Scientist: The target is a NUDIX domain-containing protein from Nonomuraea, and the stretch shown may be just one domain of it. The binder is a 93-residue minibinder.
Target sequence: MANHRDSVQRVGAYAICINEEAAILLSRFAEPDCRWGPPGGGVEHGEHPADGVVREVHEETGYRVKVVRLLGVHSNVWHSPDAEVHATNLLYEVAVVGGCLQNETGGSSDQAAWVSLAELPERRHTELLDVGLDLFRCSPPEGRIDVTA
Starting binder: HYNFNEKLLSKLLDGLKASKKKQTDLSPSDKRAFQSFIEFLEQILADQKKNGGKIKKETFKNFKKQIRAHFAMIKAQADEELADAYNELMSSQ

Co-folded model of the target and the binder:
């Protein structure tokens, strides 16, 4: 309980992991949401975001990863029953260094998979994934994707 | 030392521009995907020329991954001629 109900700051860290076959590592929100997105989640108090993304990828997908680079930052505002939340989401490119693909049990995600980028328009997915893909493909110097007209 | 064949890059770049212009019914997101790919290839050409026609190994590997991701995002709207230009570039590496 770090704030009043007026506003809350949240830092997230999310992974973009694309293999040589242009497939991306994703996790799916558990029912009823079921959207696919980059593995990741909230950075814990005192935790570096790069450590947070490694931890979350392991929890959600079973893979151990290393951070290759910071891609950029996504900022959005959303509402919970108790607060308006300003999320600052850091997106990292990561590479698999070990582990094997496993679904998370008992958490907010229920499936992990390699999904072909060509097939993404056919899958229900998060805006954060679209932002992360744009950051990966374009490497903007400010680490920011502008809203298109 | 590592580089992209500039004739093949330019061929793909020209193909992307022509394909985008020819397809009058592209969705806004598909138009953006084509434009992003165009701009990225223009960036590669500029960076390669700036560095005397050479690219560092890790940068070259990253550019290849990024090119593959760009093409994957427009693959459904790519005709055979565009796909051939892409494959020719990537197989020359």
């Amino acid at each position: 309980m770090a704030n009043h109900r007026d506003s809350v700051q949240r830092v997230g860290a999310y992974a973009i992991c694309i293999n040589e076959e242009a497939a991306i590592l994703l996790s799916r929100f558990a029912e009823p949401d079921c959207r696919w997105g980059p593995p990741g989640g909230g950075v814990e108090h005192g935790e570096h975001p790069a450590d947070g993304v490694v931890r979350e990828v392991h929890e959600e997908t079973g893979y151990r990863v290393k951070v290759v680079r910071l891609l950029g930052v996504h900022s959005n505002v959303w509402h919970s029953p108790d607060a308006e939340v300003h999320a600052t989401n850091l997106l990292y490119e990561v590479a698999v260094v070990g582990g094997c693909l496993q679904n998370e049990t008992g958490g907010s995600s229920d499936q992990a998979a390699w999904v072909s980028l060509a097939e993404l328009p056919e899958r229900r997915h998060t805006e954060l994934l679209d932002v992360g893909l744009d950051l990966f493909r374009c490497s903007p110097p400010e680490g920011r994707i502008d809203v298109t007209a | 030392h590592y580089n992209f064949n500039e004739k093949l890059l330019s061929k793909l770049l020209d193909g992307l521009k022509a394909s985008k212009k020819k397809q009058t019914d592209l969705s806004p997101s598909d138009k953006r995907a084509f434009q992003s790919f165009i701009e990225f290839l223009e960036q590669i050409l500029a960076d390669q020329k700036k560095n005397g026609g050479k690219i560092k190994k890790e940068t070259f590997k990253n550019f290849k991954k990024q090119i593959r991701a760009h093409f994957a995002m427009i693959k459904a709207q790519a005709d055979e001629e565009l796909a051939d230009a892409y494959n020719e570039l990537m197989s020359s590496q």
What does the site look like?

Colleague: It combines a nonpolar patch, including the target's Leu117, Leu133 and Phe136, with charged residues: Glu20, Glu21 and Glu93 on one side, Arg137 on the other. The starting binder meets it mainly through helix 3, where Lys65 and Arg68 pair with target glutamates, and Gln66 and His70 hydrogen-bond near Arg137. Nothing here was measured: structures and binding effects alike are computational predictions.

Scientist: Start with A72Y, on the binder's helix 3. Would it help or hurt the interaction with the target?

Colleague: Help, by prediction, and the candidate becomes the reference. Ala72 touches the target's Leu117, whereas Tyr72 rests against Ala22. Nearby, Gln66 gains contact with Arg137 and Met73 with Leu133. The larger side chain probably reaches surface that alanine misses.

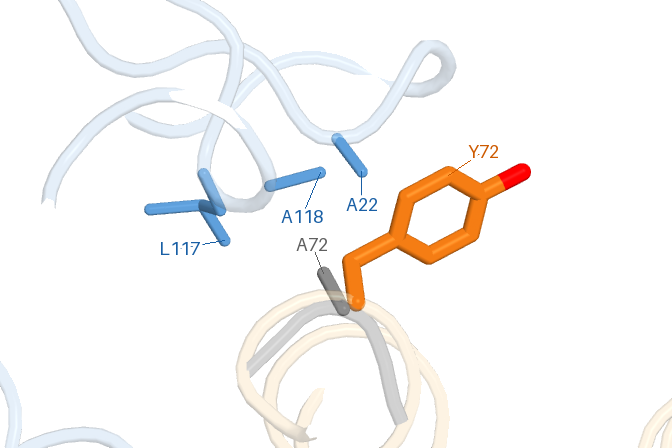
Close-up of A72Y, with the old side chain gray, the new one orange and the target's Ala22, Leu117 and Ala118 blue. In every panel, a dashed line is a polar contact in that particular model; the text goes by what most predictions agree on, which may be fewer bonds.

Scientist: Next, Y72L + M73Q, neighbors on helix 3. True or false: this candidate would outperform the reference?

Colleague: False; it is predicted to fall far short, so the reference stays. There, Tyr72 touches the target's Ala22, and Met73 touches Leu117, Leu133 and Arg137. The candidate has no reliable predicted placement, so its new contacts can't be read. Polar glutamine may suit that nonpolar patch poorly, but the two mutations aren't separated.

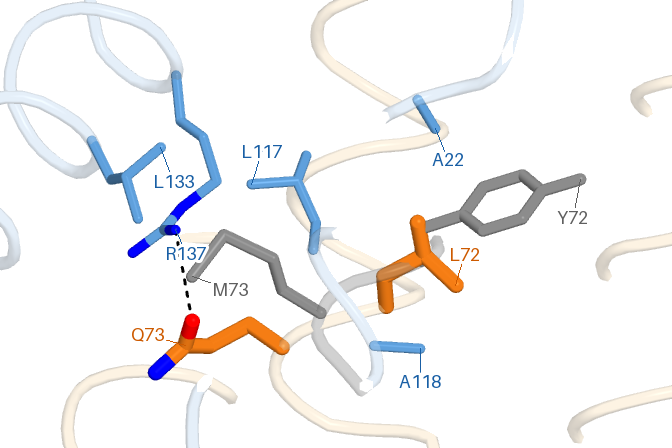
Close-up of Y72L and M73Q, with the target's Ala22, Leu117, Ala118, Leu133 and Arg137.

Scientist: Now K31R + S36N on helix 2, with H70K on helix 3. Can you tell me whether they damage the interface?

Colleague: Yes, predicted binding suffers badly, and the reference is kept. Position 31 has no steady contact either way. Asn36 gains contact with the target's Arg137 and Cys138 and a hydrogen bond to Ser139, where Ser36 only grazes Cys138. His70 hydrogen-bonds to Arg137's backbone; Lys70 merely brushes Phe136. The binder also shifts: Ser29 and Asp30 now bond to Arg137 and Arg32 meets Cys138, but Lys65 loses its salt bridge with Glu93, and Gln66 its hydrogen bonds to the backbone of Phe136 and Arg137. Those polar losses may outweigh the gains, though no single mutation can be blamed.

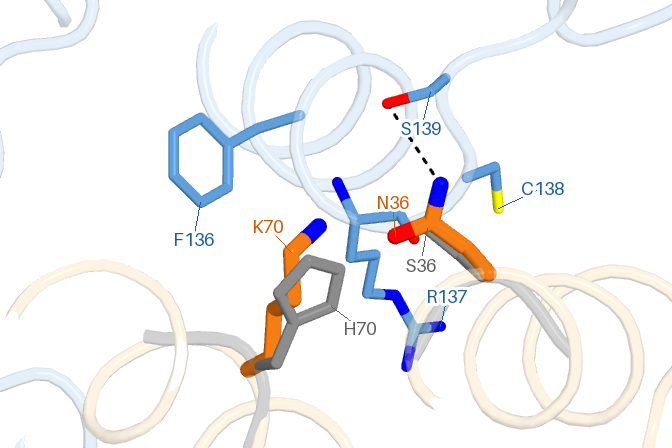
Close-up of S36N and H70K, the old binder laid onto the new pose, with the target's Phe136, Arg137, Cys138 and Ser139.

Scientist: Should I prioritize Q66H + H70K + M73L, all on helix 3?

Colleague: Yes, predicted binding improves, and all three carry forward. Gln66 gives up hydrogen bonds to Ser139 and to the backbone of Phe136 and Arg137; His66 instead hydrogen-bonds to the target's Glu93 and touches Phe136. Lys70 again makes only glancing contact. Leu73 keeps Met73's contacts with Leu117, Leu133 and Arg137, adds Phe136, and its backbone hydrogen-bonds to Arg137. The pose shifts, so Ser29 hydrogen-bonds to Arg137, Asp30 forms a salt bridge with it, and Arg32 meets Cys138, while Ala69 loses Arg137. Nonpolar leucine plausibly suits this patch, but the credit is shared.

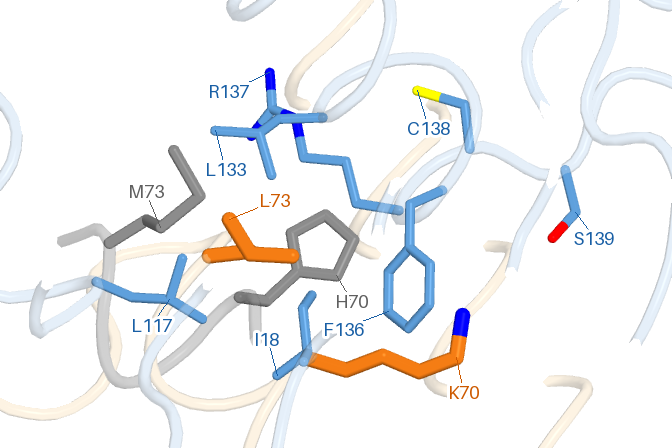
Close-up of H70K and M73L, with target residues including Leu117, Leu133, Phe136 and Arg137.

Scientist: Take A33W on helix 2 with A69R + Y72L on helix 3. Help or hurt?

Colleague: Hurt, and by a large predicted margin; the reference stands. In it, Ala33 touches the target's Arg137, Ala69 touches Ile18 and Phe136, and Tyr72 touches Ala22. The candidate can't be placed with confidence. Tryptophan and arginine may be too bulky where small alanines sit against the target, but the trial doesn't isolate either.

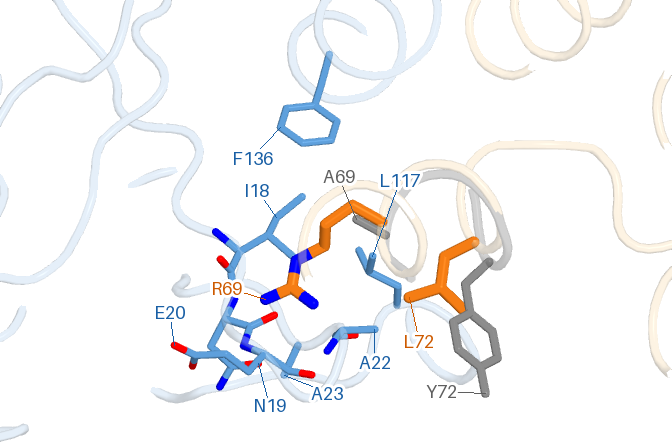
Close-up of A69R and Y72L, the variant laid onto the earlier design's pose, with target residues including Ile18, Ala22, Leu117 and Phe136.

Scientist: R68E, alone, on helix 3. True or false: it would outperform the reference?

Colleague: False; it is predicted to do far worse and is dropped. Arg68 hydrogen-bonds to the backbone of the target's Glu20 and touches Glu21 and Ala22. Glu68 keeps only Ala22. A negative side chain beside two target glutamates probably meets repulsion, and here the loss belongs to one mutation.

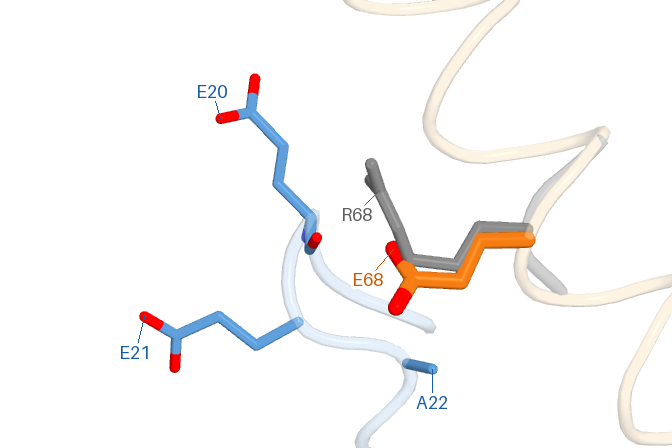
Close-up of R68E, with the target's Glu20, Glu21 and Ala22.

Scientist: K7E on helix 1 + R32M on helix 2. Would these damage the interface?

Colleague: No, they likely benefit binding, according to the predictions, and both join the reference. Position 7 has no steady target contact before or after. Arg32 and Met32 both touch the target's Cys138, while Tyr72 gains Leu117. A nonpolar side chain may suit Cys138 better than a charged one, though the contacts change little.

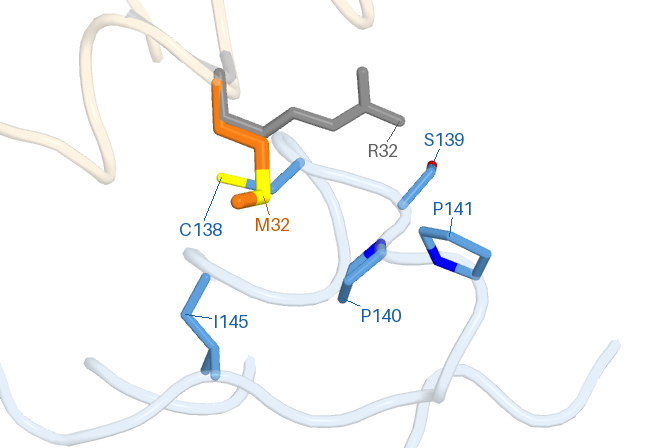
Close-up of R32M, with target residues including Cys138, Ser139 and Ile145.

Scientist: Should I prioritize K50A on helix 2 + K65L on helix 3?

Colleague: No particular reason; predicted binding is about unchanged, and the reference stays. Position 50 has no steady contact either way. Leu65 keeps Lys65's contacts with the target's Asn19 and Glu20 and adds Ile18. Lys61 gains a salt bridge with Glu20, and Lys70 a hydrogen bond to Arg137's backbone. Losing a positive charge near Glu20 may offset these gains.

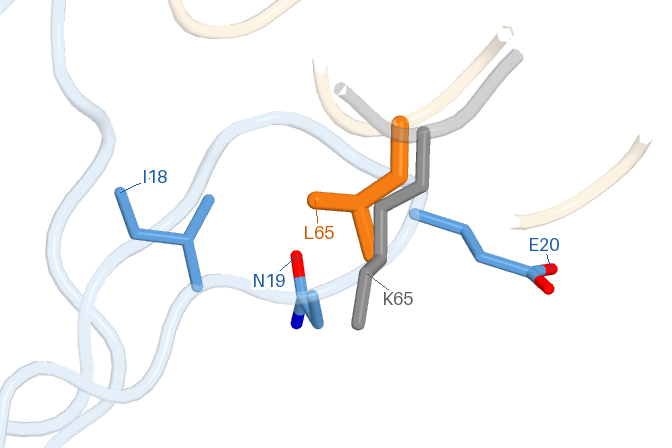
Close-up of K65L, with the target's Ile18, Asn19 and Glu20.

Scientist: D30E on helix 2 + H66W on helix 3: help or hurt?

Colleague: Hurt, severely, by prediction; neither is kept. Asp30 forms a salt bridge with the target's Arg137, and His66 hydrogen-bonds to Glu93 while touching Phe136. The candidate's placement is too uncertain to show what replaces them. Bulky tryptophan may not fit histidine's place, but D30E could equally contribute.

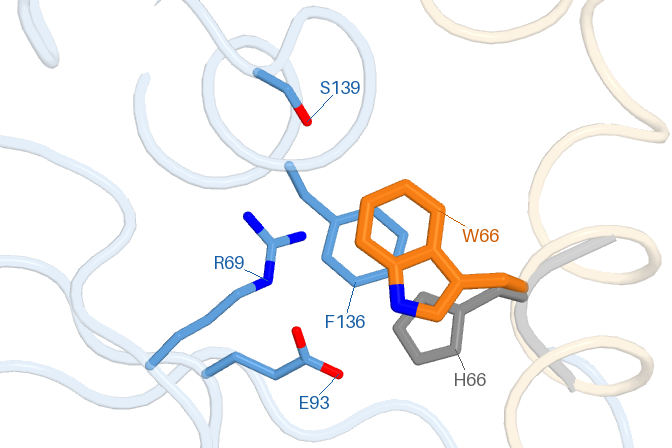
Close-up of H66W, the variant laid onto the earlier design's pose, with the target's Arg69, Glu93, Phe136 and Ser139.

Scientist: D30E again, now with K61M + Y72F on helix 3. True or false: it beats the reference?

Colleague: False; the prediction is far worse, and the reference holds. Glu30 has no steady contact, so the salt bridge with the target's Arg137 is gone, as is Ser29's hydrogen bond to it. Lys61's faint touch on Glu20 disappears with Met61. Phe72 keeps Ala22 and Leu117, loses Ala118, and gains Phe136 and Arg137. Losing the charge pairing probably matters, though three mutations changed together.

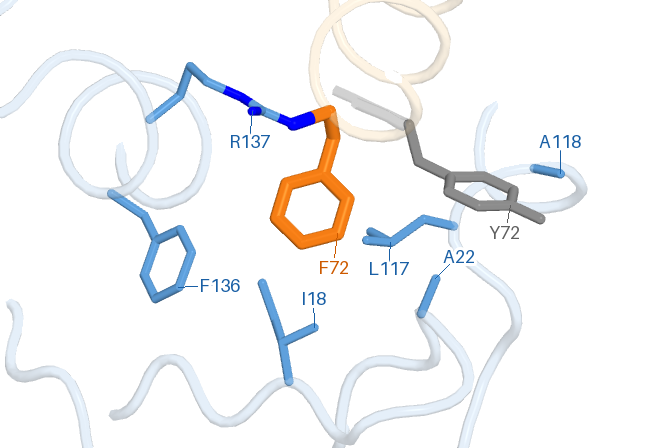
Close-up of Y72F, with target residues including Ala22, Leu117, Phe136 and Arg137.

Scientist: M32R on helix 2 + L73M on helix 3. Can you tell whether they damage the interface?

Colleague: Yes, binding is predicted to suffer greatly, and both are rejected. Arg32 still touches the target's Cys138. Met73 keeps Leu117, Phe136, Arg137 and the backbone hydrogen bond to Arg137, but loses Leu133. That single lost contact hardly accounts for so large a drop.

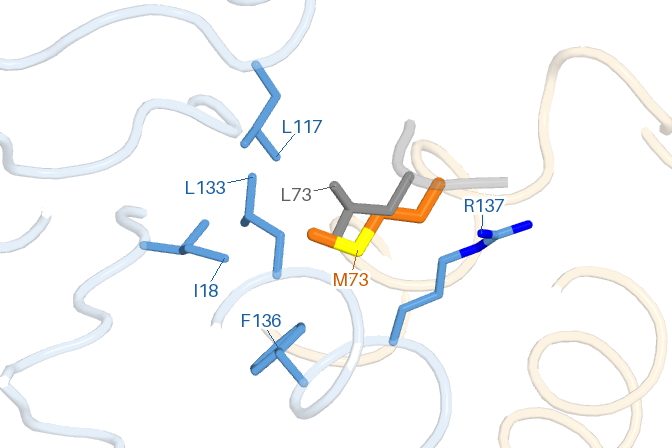
Close-up of L73M, with target residues including Leu117, Leu133, Phe136 and Arg137.

Scientist: Should I prioritize M32P on helix 2 + K65R on helix 3?

Colleague: No, deprioritize it; predicted binding falls, though less drastically, and the reference remains. Arg65 keeps the target's Asn19 and Glu20 and adds a salt bridge with Glu93 and a hydrogen bond to Ile18's backbone. Pro32 still touches Cys138, but Ser36 loses its hydrogen bond to Cys138's backbone and Tyr72 loses Leu117. Proline tends to disrupt helices, which may cancel Arg65's gains.

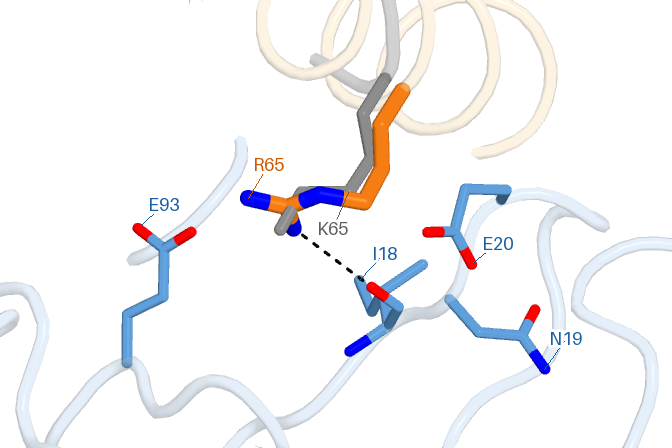
Close-up of K65R, with the target's Ile18, Asn19, Glu20 and Glu93.

Scientist: M32I, by itself. Help or hurt?

Colleague: Hurt, by a wide predicted margin, so Met32 stays. Both side chains are nonpolar and touch the target's Cys138; the noted loss is Tyr72's contact with Leu117. The contacts don't explain the size of the drop.

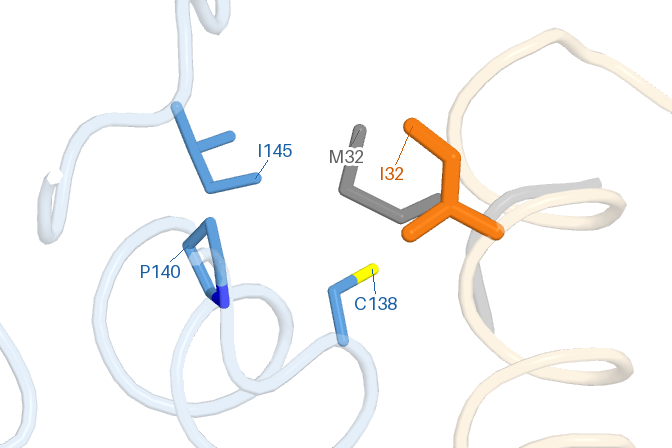
Close-up of M32I, with the target's Cys138, Pro140 and Ile145.

Scientist: R68K + A69G, side by side on helix 3. True or false: an improvement on the reference?

Colleague: False; it is predicted to be far weaker and isn't adopted. Arg68 hydrogen-bonds to Glu20's backbone and touches Ala22; Ala69 touches the target's Ile18 and Phe136. No trustworthy placement emerges for the candidate. Glycine removes a small nonpolar contact and tends to loosen helices, but lysine's share is unknown.

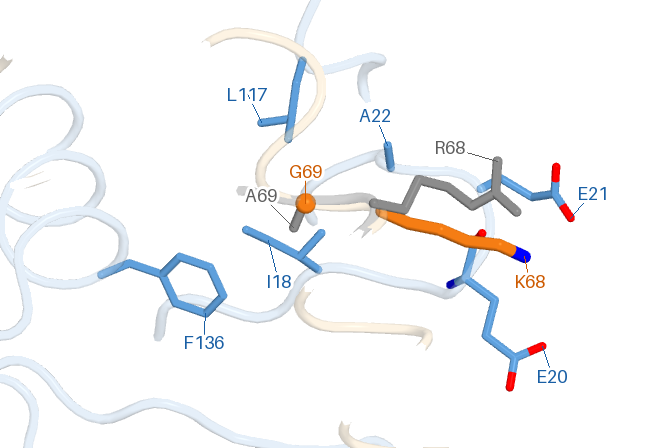
Close-up of R68K and A69G, the variant laid onto the earlier design's pose, with target residues including Ile18, Glu20, Ala22 and Phe136.

Scientist: S27Y in a loop + S36M on helix 2. Do they damage the interface?

Colleague: Yes, very likely, as modelled: a large loss, with the reference unchanged. Ser27 has no steady contact. Ser36 touches the target's Cys138 and hydrogen-bonds to the backbone of Arg137 and Cys138. The candidate's own contacts are unresolved, but nonpolar methionine is a poor substitute for serine's hydrogen bonding.

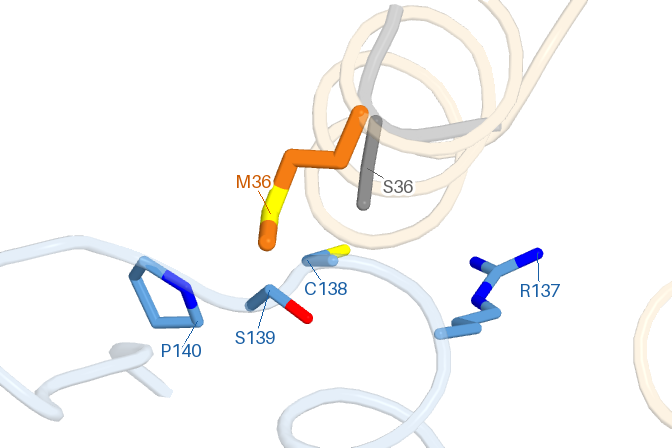
Close-up of S36M, the variant laid onto the earlier design's pose, with the target's Arg137, Cys138, Ser139 and Pro140.

Scientist: Should I prioritize S29V on helix 2 + Y72V on helix 3?

Colleague: Yes, predicted binding rises, and both enter the reference. Ser29's hydrogen bond to the target's Arg137 gives way to Val29's contact with Asp134. Val72 keeps Leu117 and Ala118 but drops Ala22. The contacts don't clearly explain the gain, and the two effects aren't separated.

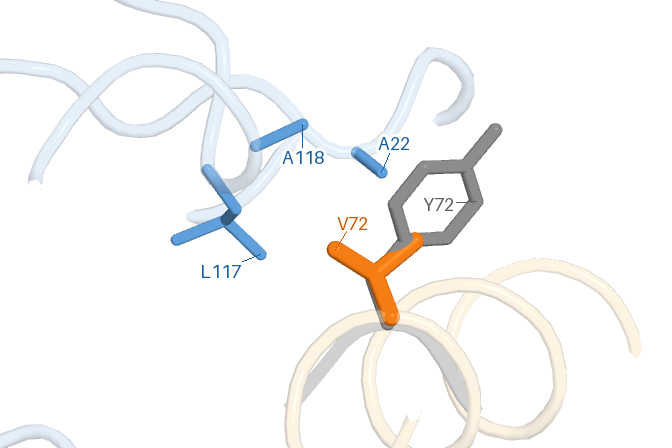
Close-up of Y72V, with the target's Ala22, Leu117 and Ala118.

Scientist: Which design ends up best?

Colleague: This last one, predicted to be far better than the start. It carries K7E, S29V, R32M, Q66H, H70K, A72V and M73L.
Final binder: HYNFNEELLSKLLDGLKASKKKQTDLSPVDKMAFQSFIEFLEQILADQKKNGGKIKKETFKNFKKHIRAKFVLIKAQADEELADAYNELMSSQ

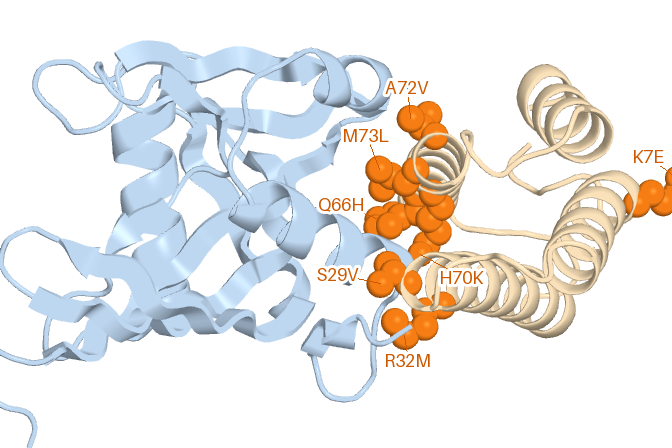
The whole final complex, target pale blue and binder pale orange, with side chains that differ from the start as orange spheres.

Scientist: So what does this target want from a binder?

Colleague: The predictions favor two helices with distinct jobs. On helix 3, keep Arg68 beside the target's Glu20 and Glu21; reversing its charge is clearly harmful. Keep Ala69 small, since both replacements appear in failing candidates. Position 73 favors leucine against Leu117, Leu133 and Phe136. Position 72 favors a nonpolar or aromatic side chain over alanine, with valine in the best design; leucine and phenylalanine fail only in company. His66 serves Glu93 and Phe136, while position 65 tolerates leucine.

On helix 2, Asp30 pairs with Arg137, and glutamate fails there in both combinations. Ser36 offers compact hydrogen bonding, Ala33 is best left small, and Met32 suits Cys138, where even isoleucine is predicted to cost a lot. Avoid negative charge near the target's glutamates, and be wary of bulk where alanines sit close. Where mutations came together, treat these as leads to test singly.